# A helical minibinder on a Spo0A C-terminal domain

A methionine closes the chain of this target, the sporulation initiation factor Spo0A C-terminal domain-containing protein from Erysipelotrichales. Its flexible, nonpolar side chain lies at one end of a site rich in charged residues.

Target sequence: MMDTLTKELYEEVTNLLHDMGTPAHIKGHYYLSSAILEVYDHPELLKNMMNGLYATIAEAYDTTPSCVERSIRNAVEATLDRGDVDFLYSVFRNTISKNKGKPTNREFIMMVVDVLRVRHM

Starting minibinder, 93 residues: SEARREAMKAELRKLRALIEEEAKSFPDLGRKGEKLRRDAEEFYEEVDRMDEMTAEELAELLSRIYRLLLRAYDKGDEAERERERRRRGGGGR

In silico complex, binder last:
Amino acid sequence: MMDTLTKELYEEVTNLLHDMGTPAHIKGHYYLSSAILEVYDHPELLKNMMNGLYATIAEAYDTTPSCVERSIRNAVEATLDRGDVDFLYSVFRNTISKNKGKPTNREFIMMVVDVLRVRHM
Amino acid sequence: SEARREAMKAELRKLRALIEEEAKSFPDLGRKGEKLRRDAEEFYEEVDRMDEMTAEELAELLSRIYRLLLRAYDKGDEAERERERRRRGGGGR
Repeated sequence: MMDTLTKELYEEVTNLLHDMGTPAHIKGHYYLSSAILEVYDHPELLKNMMNGLYATIAEAYDTTPSCVERSIRNAVEATLDRGDVDFLYSVFRNTISKNKGKPTNREFIMMVVDVLRVRHM
Repeated sequence: SEARREAMKAELRKLRALIEEEAKSFPDLGRKGEKLRRDAEEFYEEVDRMDEMTAEELAELLSRIYRLLLRAYDKGDEAERERERRRRGGGGR
């Protein structure tokens, strides 16, 4: 159940992921969009991914936390492999660590939340 | 706008509370915990001054605190894995 503001934010998340290169037809796109929305209001869910964020999403979609994790990882990797490098760089504005390779699910989600918070604030 | 600044300040207060909770375990993290503690204290000082900050300064502070929270969670996970390895590797009798 989403109010008008939450629906607007969800659509923005979905559109941003699409523009970044996230495939629209995979489960990970929907799980990732929902995860970003949850973290936007509840960053503490990132403390324990399996028992916090993934469990929350898994209950909403009647699946398992492991399935959510794998689906989100696939979506994140697809985004980074297929996305426009210049666009991804502009969106994240160097918010990821340069000392690491591909971001973890936790890092990716927080980076998108950061971008969205600045846009909506 | 003032509404935007107020929303960022509200988020900073929430994130401060989360960092304060994680900080309870920083002493258990050794030297890595010491750097986190110093970074958190700098963050607290900046939050104390957030009424003097522009929207751009508040946005930058938000980005820094999101990263600080990620570091705290990552180091907490790393420390837990270290404890589990020692328990298994040292568990003889």

Nothing was measured in a laboratory: the structures were predicted, and each effect was judged from the computed interface.

The starting binder met the target with helices 1 and 3. Its R4, M8 and L62 gathered around the terminal methionine, target M121. Helix 1 continued past target R117 to the stretch from D41 to K47, while helix 3 ran along target D114, M110 and R106. A script chose the edits, and each candidate was made from and compared with the incumbent, the best design up to that point.

## The two ends of the interface

The first candidate combined R4->K, Y73->L and D74->K, and predicted binding was far weaker. Binder R4 had hydrogen-bonded to the backbone of target M121. At the opposite end, binder Y73 had rested against target L46 and K47, and binder D74 had formed a salt bridge with target R106. The model could not place the variant reliably, so its contacts were unknown. A lysine facing that arginine may have been repelled, but the other edits could also have contributed.

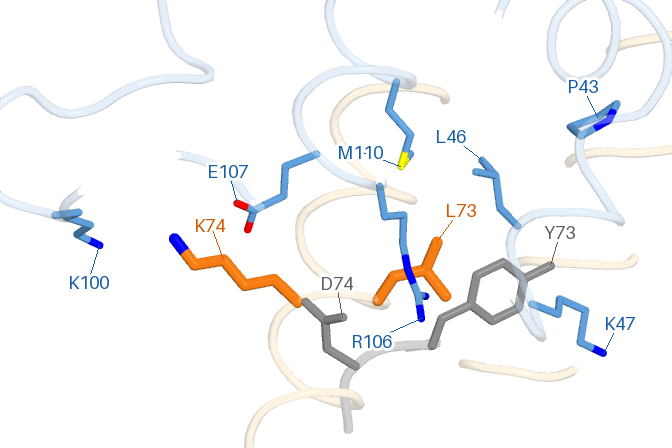
Binder edits Y73->L and D74->K are shown near target L46, K47, R106 and E107, with old side chains gray, new ones orange and target residues blue. Dashes in these pictures mark polar contacts in a single prediction; the discussion ignores those that don't recur across predictions.

With L18->V, A59->V and D74->A, the binder was much less likely to bind, by the model. In helix 1, L18 had covered target P43 and E44, while A59 in helix 3 had only grazed target V118. No dependable arrangement emerged for this complex. Alanine could not preserve the salt bridge to target R106, and valine, branched close to the backbone, suits helices less well than leucine or alanine. Either effect might have mattered.

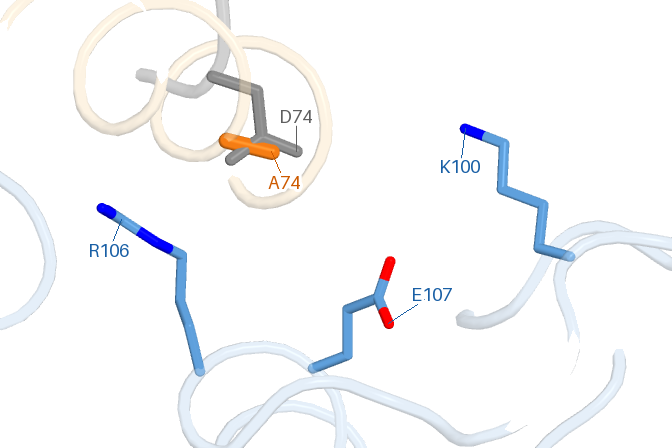
Binder edit D74->A is shown with target K100, R106 and E107.

The edits R4->L, M8->F and L70->Y came next, and the modelled interface deteriorated sharply, leaving the binder's position uncertain. The first two altered neighbours of target M121. Binder L70 had nestled against target R106, E107 and M110, where a tyrosine ring may have been too bulky, although the combination could not establish that.

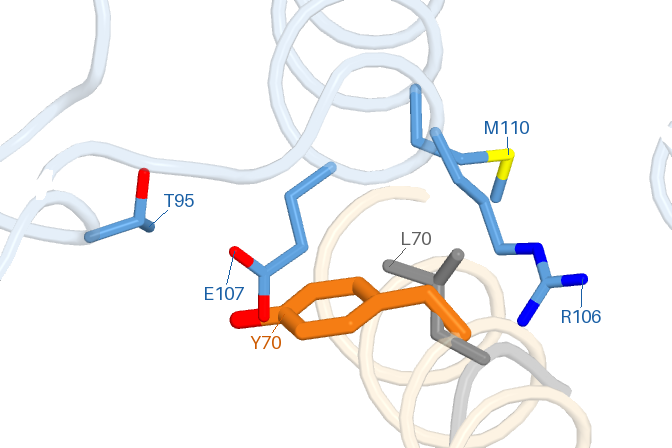
Binder edit L70->Y is shown among target T95, R106, E107 and M110.

## Around target M121 and R117

M8->F was then made alone on the starting design, and predicted binding was stronger. The binder's methionine had touched only target M121, whereas the phenylalanine reached target R117 as well. A broad, rigid ring can lie against both a methionine and an arginine, which plausibly explained the gain.

Nearby contacts shifted too. Binder A55 met target M121, binder A59 settled against target V118, and binder L62 moved from target M121 to R117, while binder R4 lost its hydrogen bond. M8->F was carried forward, and its result pointed to R4->L, L70->Y or the combination as the trouble in the preceding candidate.

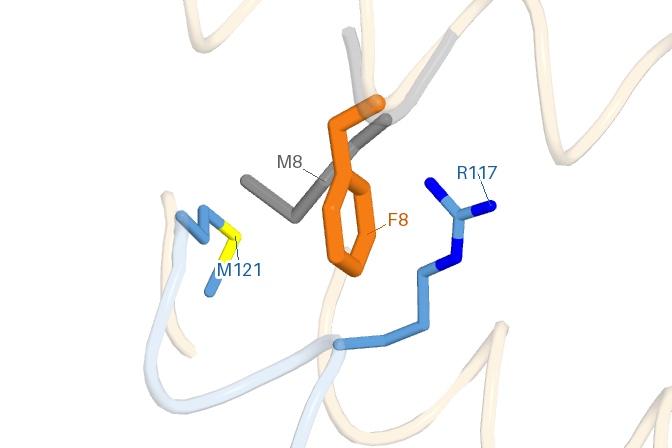
Binder edit M8->F is shown beside target R117 and M121.

In helix 3, L62->Y made the modelled interaction much weaker. The leucine had leaned on target R117, and the tyrosine touched both R117 and D114 of the target. Wider contact was therefore no guarantee of a better fit. The larger, more polar side chain may have crowded these charged residues or shielded them from water without adequate compensation.

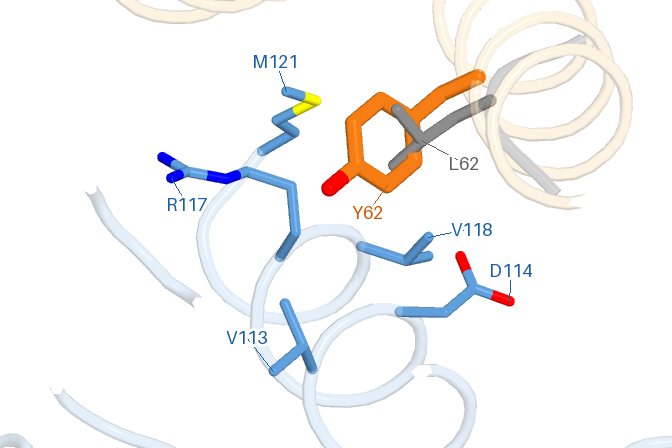
Binder edit L62->Y is shown with target V113, D114, R117, V118 and M121.

## The L46 and K47 patch and the target's terminus

The single edit Y73->F left predicted binding weaker. The binder's ring still lay against target L46 and K47 and now also touched target R106. At the far end, binder R4 regained its hydrogen bond to target M121, while binder A55 lost contact with that residue. The model evidently preferred the tyrosine, but its hydroxyl had shown no hydrogen bond to the target, so the contacts did not explain why.

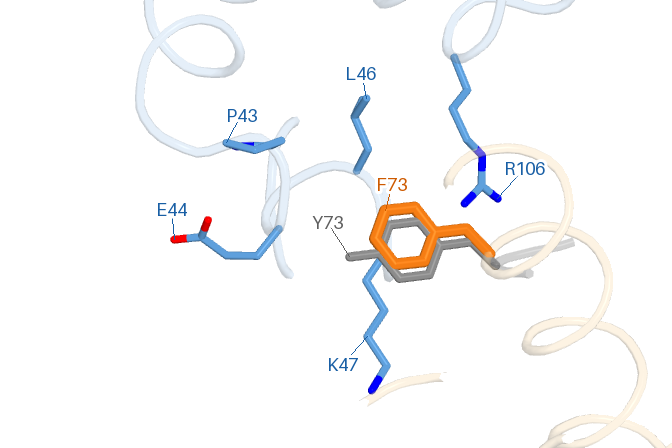
Binder edit Y73->F is shown near target L46, K47 and R106.

When A7->K, E11->I and A59->K were introduced together, the modelled interface improved. Binder position 7 had no lasting contact with the target before or after. Binder I11 stayed against target R117, though without the glutamate's salt bridge. Binder K59 spanned target V118 and M121, where alanine had reached only V118. Binder K14 also gained a salt bridge to target E44, and binder L58 replaced A55 against target M121.

Isoleucine and the hydrocarbon stem of lysine may have provided a better nonpolar surface for the end of the target, but no single edit could be credited. All three entered the incumbent.

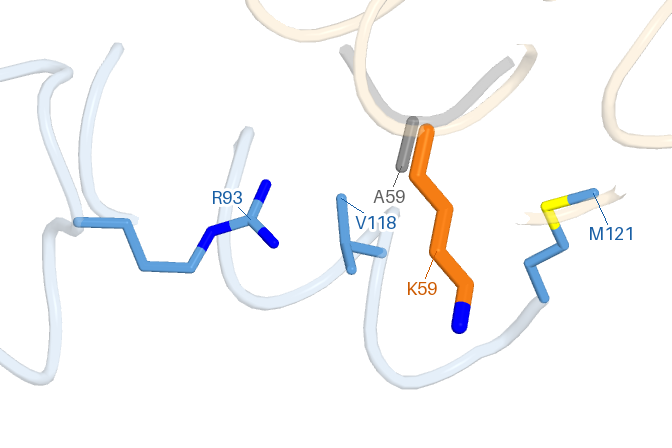
Binder edit A59->K is shown with target R93, V118 and M121.

A candidate carrying F8->M, K59->A and Y73->F was far less likely to bind, by the model. Each edited residue kept its partners on the target: M121 for position 8, V118 and M121 for position 59, and L46 and K47 for position 73. Binder L58, however, parted from target M121. The result agreed with the earlier single edits, which had favored F8 and Y73, and suggested that side chains can touch the same neighbours yet fit them differently.

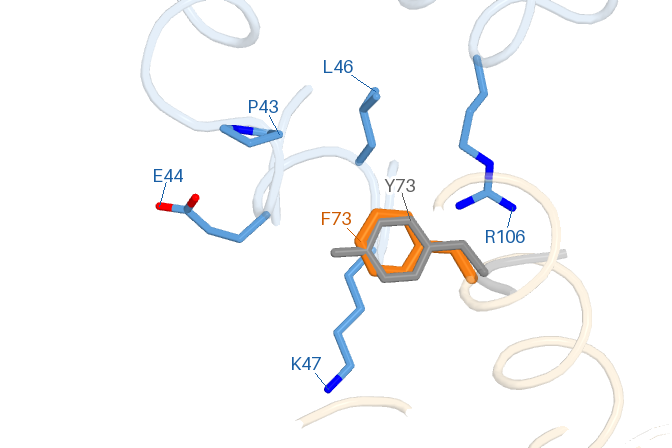
Binder edit Y73->F is shown with target P43, E44, L46, K47 and R106.

## Helix 1 along target D41 to K47

After K14->R, L18->M and S63->Q, the modelled interaction became far weaker. Binder R14 retained the hydrogen bond to the backbone of target D41 and the salt bridge to target E44, and added contact with target P43. Binder M18 covered target P43 and E44 as leucine had. The clearer disruption was in helix 3, where Q63 touched target T95 instead of making serine's hydrogen bond to target D114, and binder Y66 drew away from target V113. Glutamine may have been too long to replace serine, although its effect was not isolated.

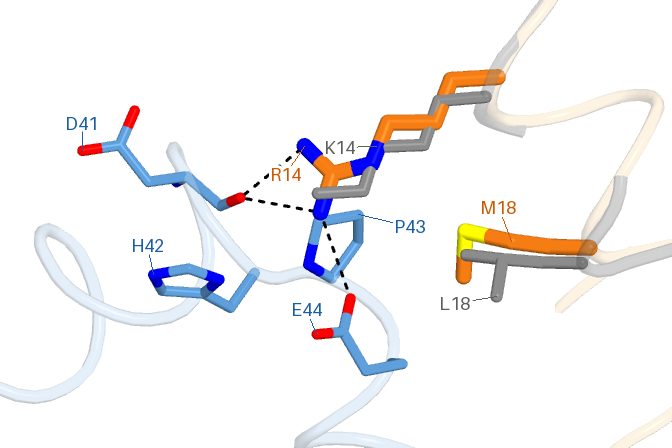
Binder edits K14->R and L18->M are shown along target D41, H42, P43 and E44.

The combination F8->Y, L18->Y and E22->D greatly weakened predicted binding. In the incumbent, F8 had touched target M121, L18 had covered target P43 and E44, and E22 had formed a salt bridge with target K47. The variant had no trustworthy placement to inspect. The tyrosines may have brought unwelcome polarity or bulk to close contacts, and the shorter aspartate may have fallen short of the lysine.

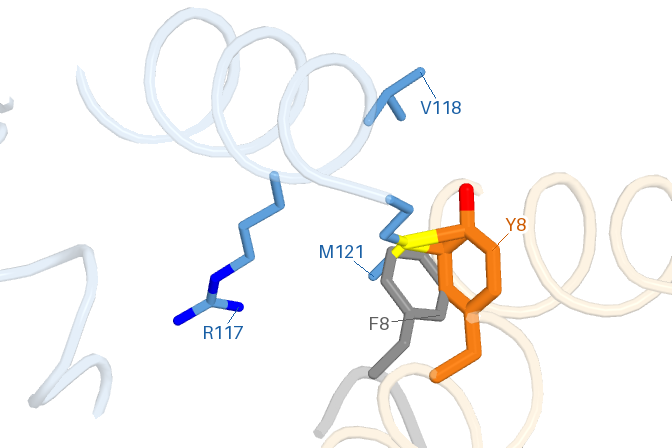
Binder edit F8->Y is shown beside target R117, V118 and M121.

## The basic residues R106, K47 and R117 of the target

With K59->G, L62->V and D74->E, the modelled interface deteriorated greatly. Binder G59 gave up contact with target V118 and M121, binder V62 scarcely reached target R117, and binder L58 left target M121. Binder E74 kept its negative charge but lost the salt bridge to target R106, while remaining near the similarly charged target E107. A new hydrogen bond from binder Y66 to target R117 did not compensate. Thinner packing, a misplaced carboxylate and glycine's tendency to loosen helices were all plausible causes.

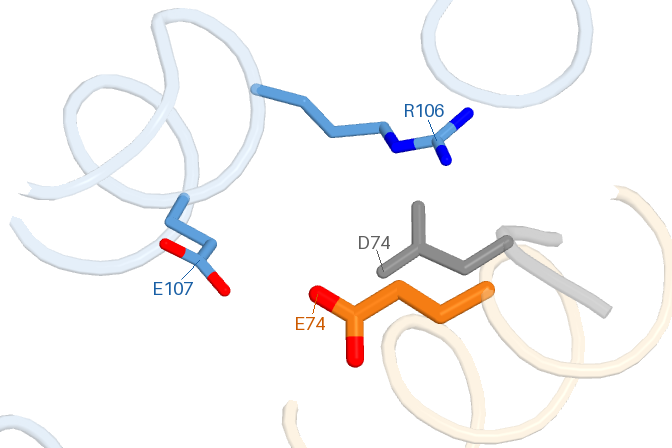
Binder edit D74->E is shown with target R106 and E107.

For I11->V, L15->A and D77->K, predicted binding was much weaker. Binder V11 still touched target R117, but binder A15 no longer reached target P43. At binder position 77, a salt bridge with target R106 gave way to neighbouring positive charges. Binder S63 also lost its hydrogen bond to target D114, although binder Y66 gained one to target R117 and binder D74 moved clear of target E107. The charge reversal and the lost leucine contact seemed the likeliest liabilities.

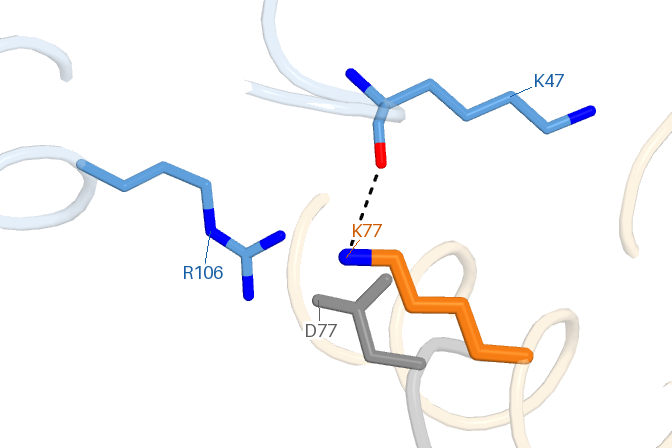
Binder edit D77->K is shown with target K47 and R106.

Together, E22->R, L62->V and Y73->F made the design far less likely to bind, by the model, and no reliable complex was obtained. The arginine removed the acidic partner of target K47 and may have repelled that lysine. The valine shortened a side chain that had met target R117, and Y73->F had already been unfavorable alone, so the loss could not be assigned to charge only.

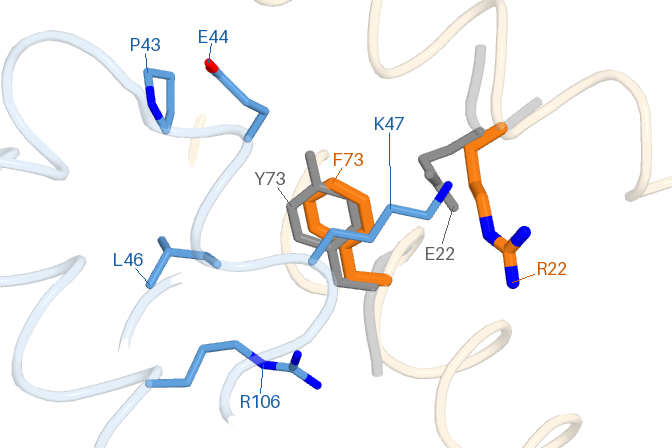
Binder edits Y73->F and E22->R, with the variant laid onto the incumbent's pose, are shown near target P43, E44, L46, K47 and R106.

## Behind the binding face and along its rim

The next candidate carried F43->A, T54->S and K75->A, and the modelled interaction got stronger. These binder positions lay in helix 2, a loop and helix 3, respectively, and none held a persistent target contact before or after. Elsewhere, binder L69 came into contact with target M110. A small adjustment of the helical bundle might have brought it there, but the contacts offered no direct explanation and singled out no edit. All three were carried forward.

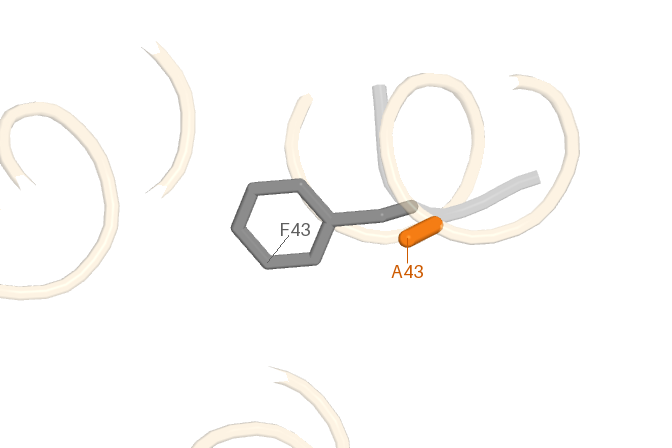
Binder edit F43->A is shown, with no target residue near enough to be drawn.

Under Y44->A, E46->D and R67->S, predicted binding stayed about the same. Binder positions 44 and 46, in helix 2, had no steady contact with the target in either form. Binder R67 had touched T95 in a target loop, and serine gave up that contact, suggesting that it contributed little. The incumbent was retained.

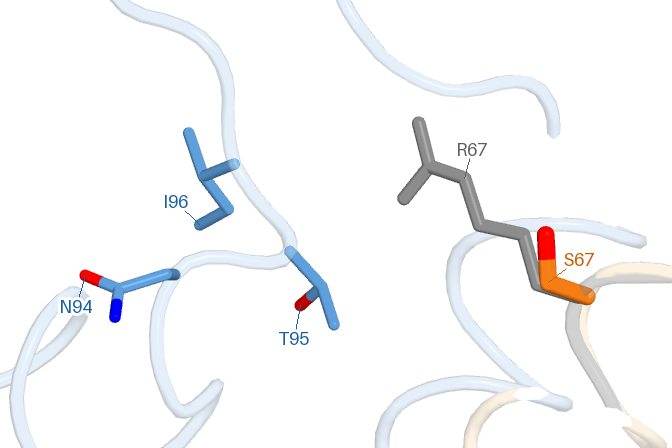
Binder edit R67->S is shown near target N94, T95 and I96.

On its own, R4->I left the modelled interaction essentially unchanged. The incumbent's arginine only brushed target H120 and M121, whereas isoleucine rested against M121. With binder F8, L58 and K59 already around that methionine, further nonpolar contact may have had little to add. The edit was not kept.

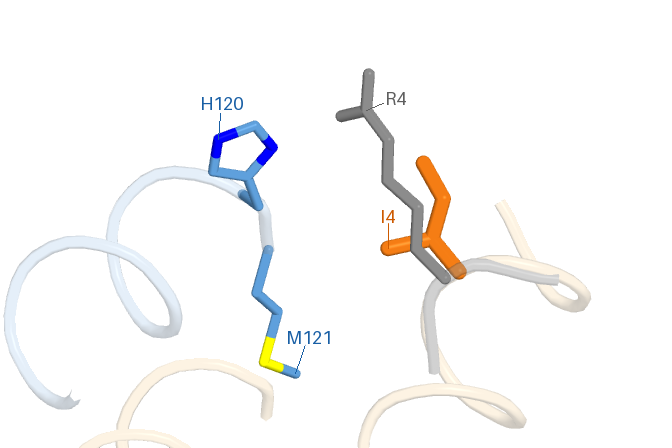
Binder edit R4->I is shown beside target H120 and M121.

## The interface as a whole

The best design carried M8->F, A7->K, E11->I, A59->K, F43->A, T54->S and K75->A. Its predicted binding was far stronger than that of the start, and its interface was modelled with confidence.

Final sequence: SEARREKFKAILRKLRALIEEEAKSFPDLGRKGEKLRRDAEEAYEEVDRMDEMSAEELKELLSRIYRLLLRAYDAGDEAERERERRRRGGGGR

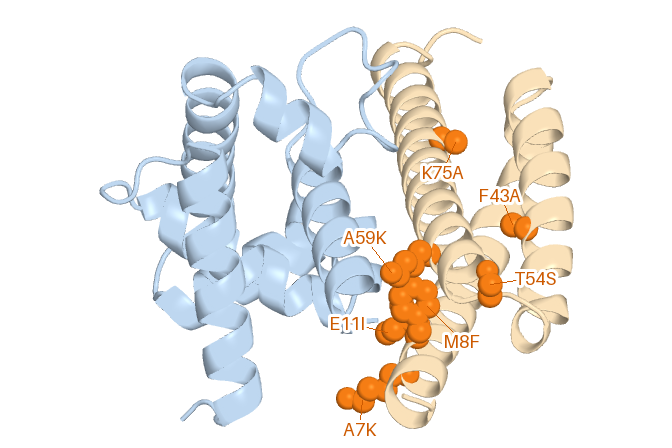
The final complex is shown with the target pale blue, the binder pale orange and the side chains that differ from the start as orange spheres.

Around target R117, V118 and M121, the predictions favored a fitted, largely nonpolar surface, supplied by binder F8, I11, L58, L62 and the stem of K59. Single edits supported phenylalanine over methionine at position 8 and leucine over tyrosine at position 62. In the middle, the favored design kept a short hydrogen-bonding S63 for target D114, with binder Y66, L69 and L70 around target M110. Binder L15 and L18 covered target P43, and at position 73 tyrosine was preferred to phenylalanine against target L46 and K47.

The predictions also favored complementary charges: binder K14 opposite target E44, binder E22 opposite target K47, and binder D74 and D77 opposite target R106. That evidence came from combined edits and was less specific. Binder positions 4 and 67 appeared more tolerant, accepting isoleucine and serine respectively. By the model, the changes to avoid were tyrosine at binder position 62, phenylalanine at 73, and combinations that reversed, removed or resized those acidic side chains, lengthened S63, or exchanged the interface leucines for smaller residues or tyrosine.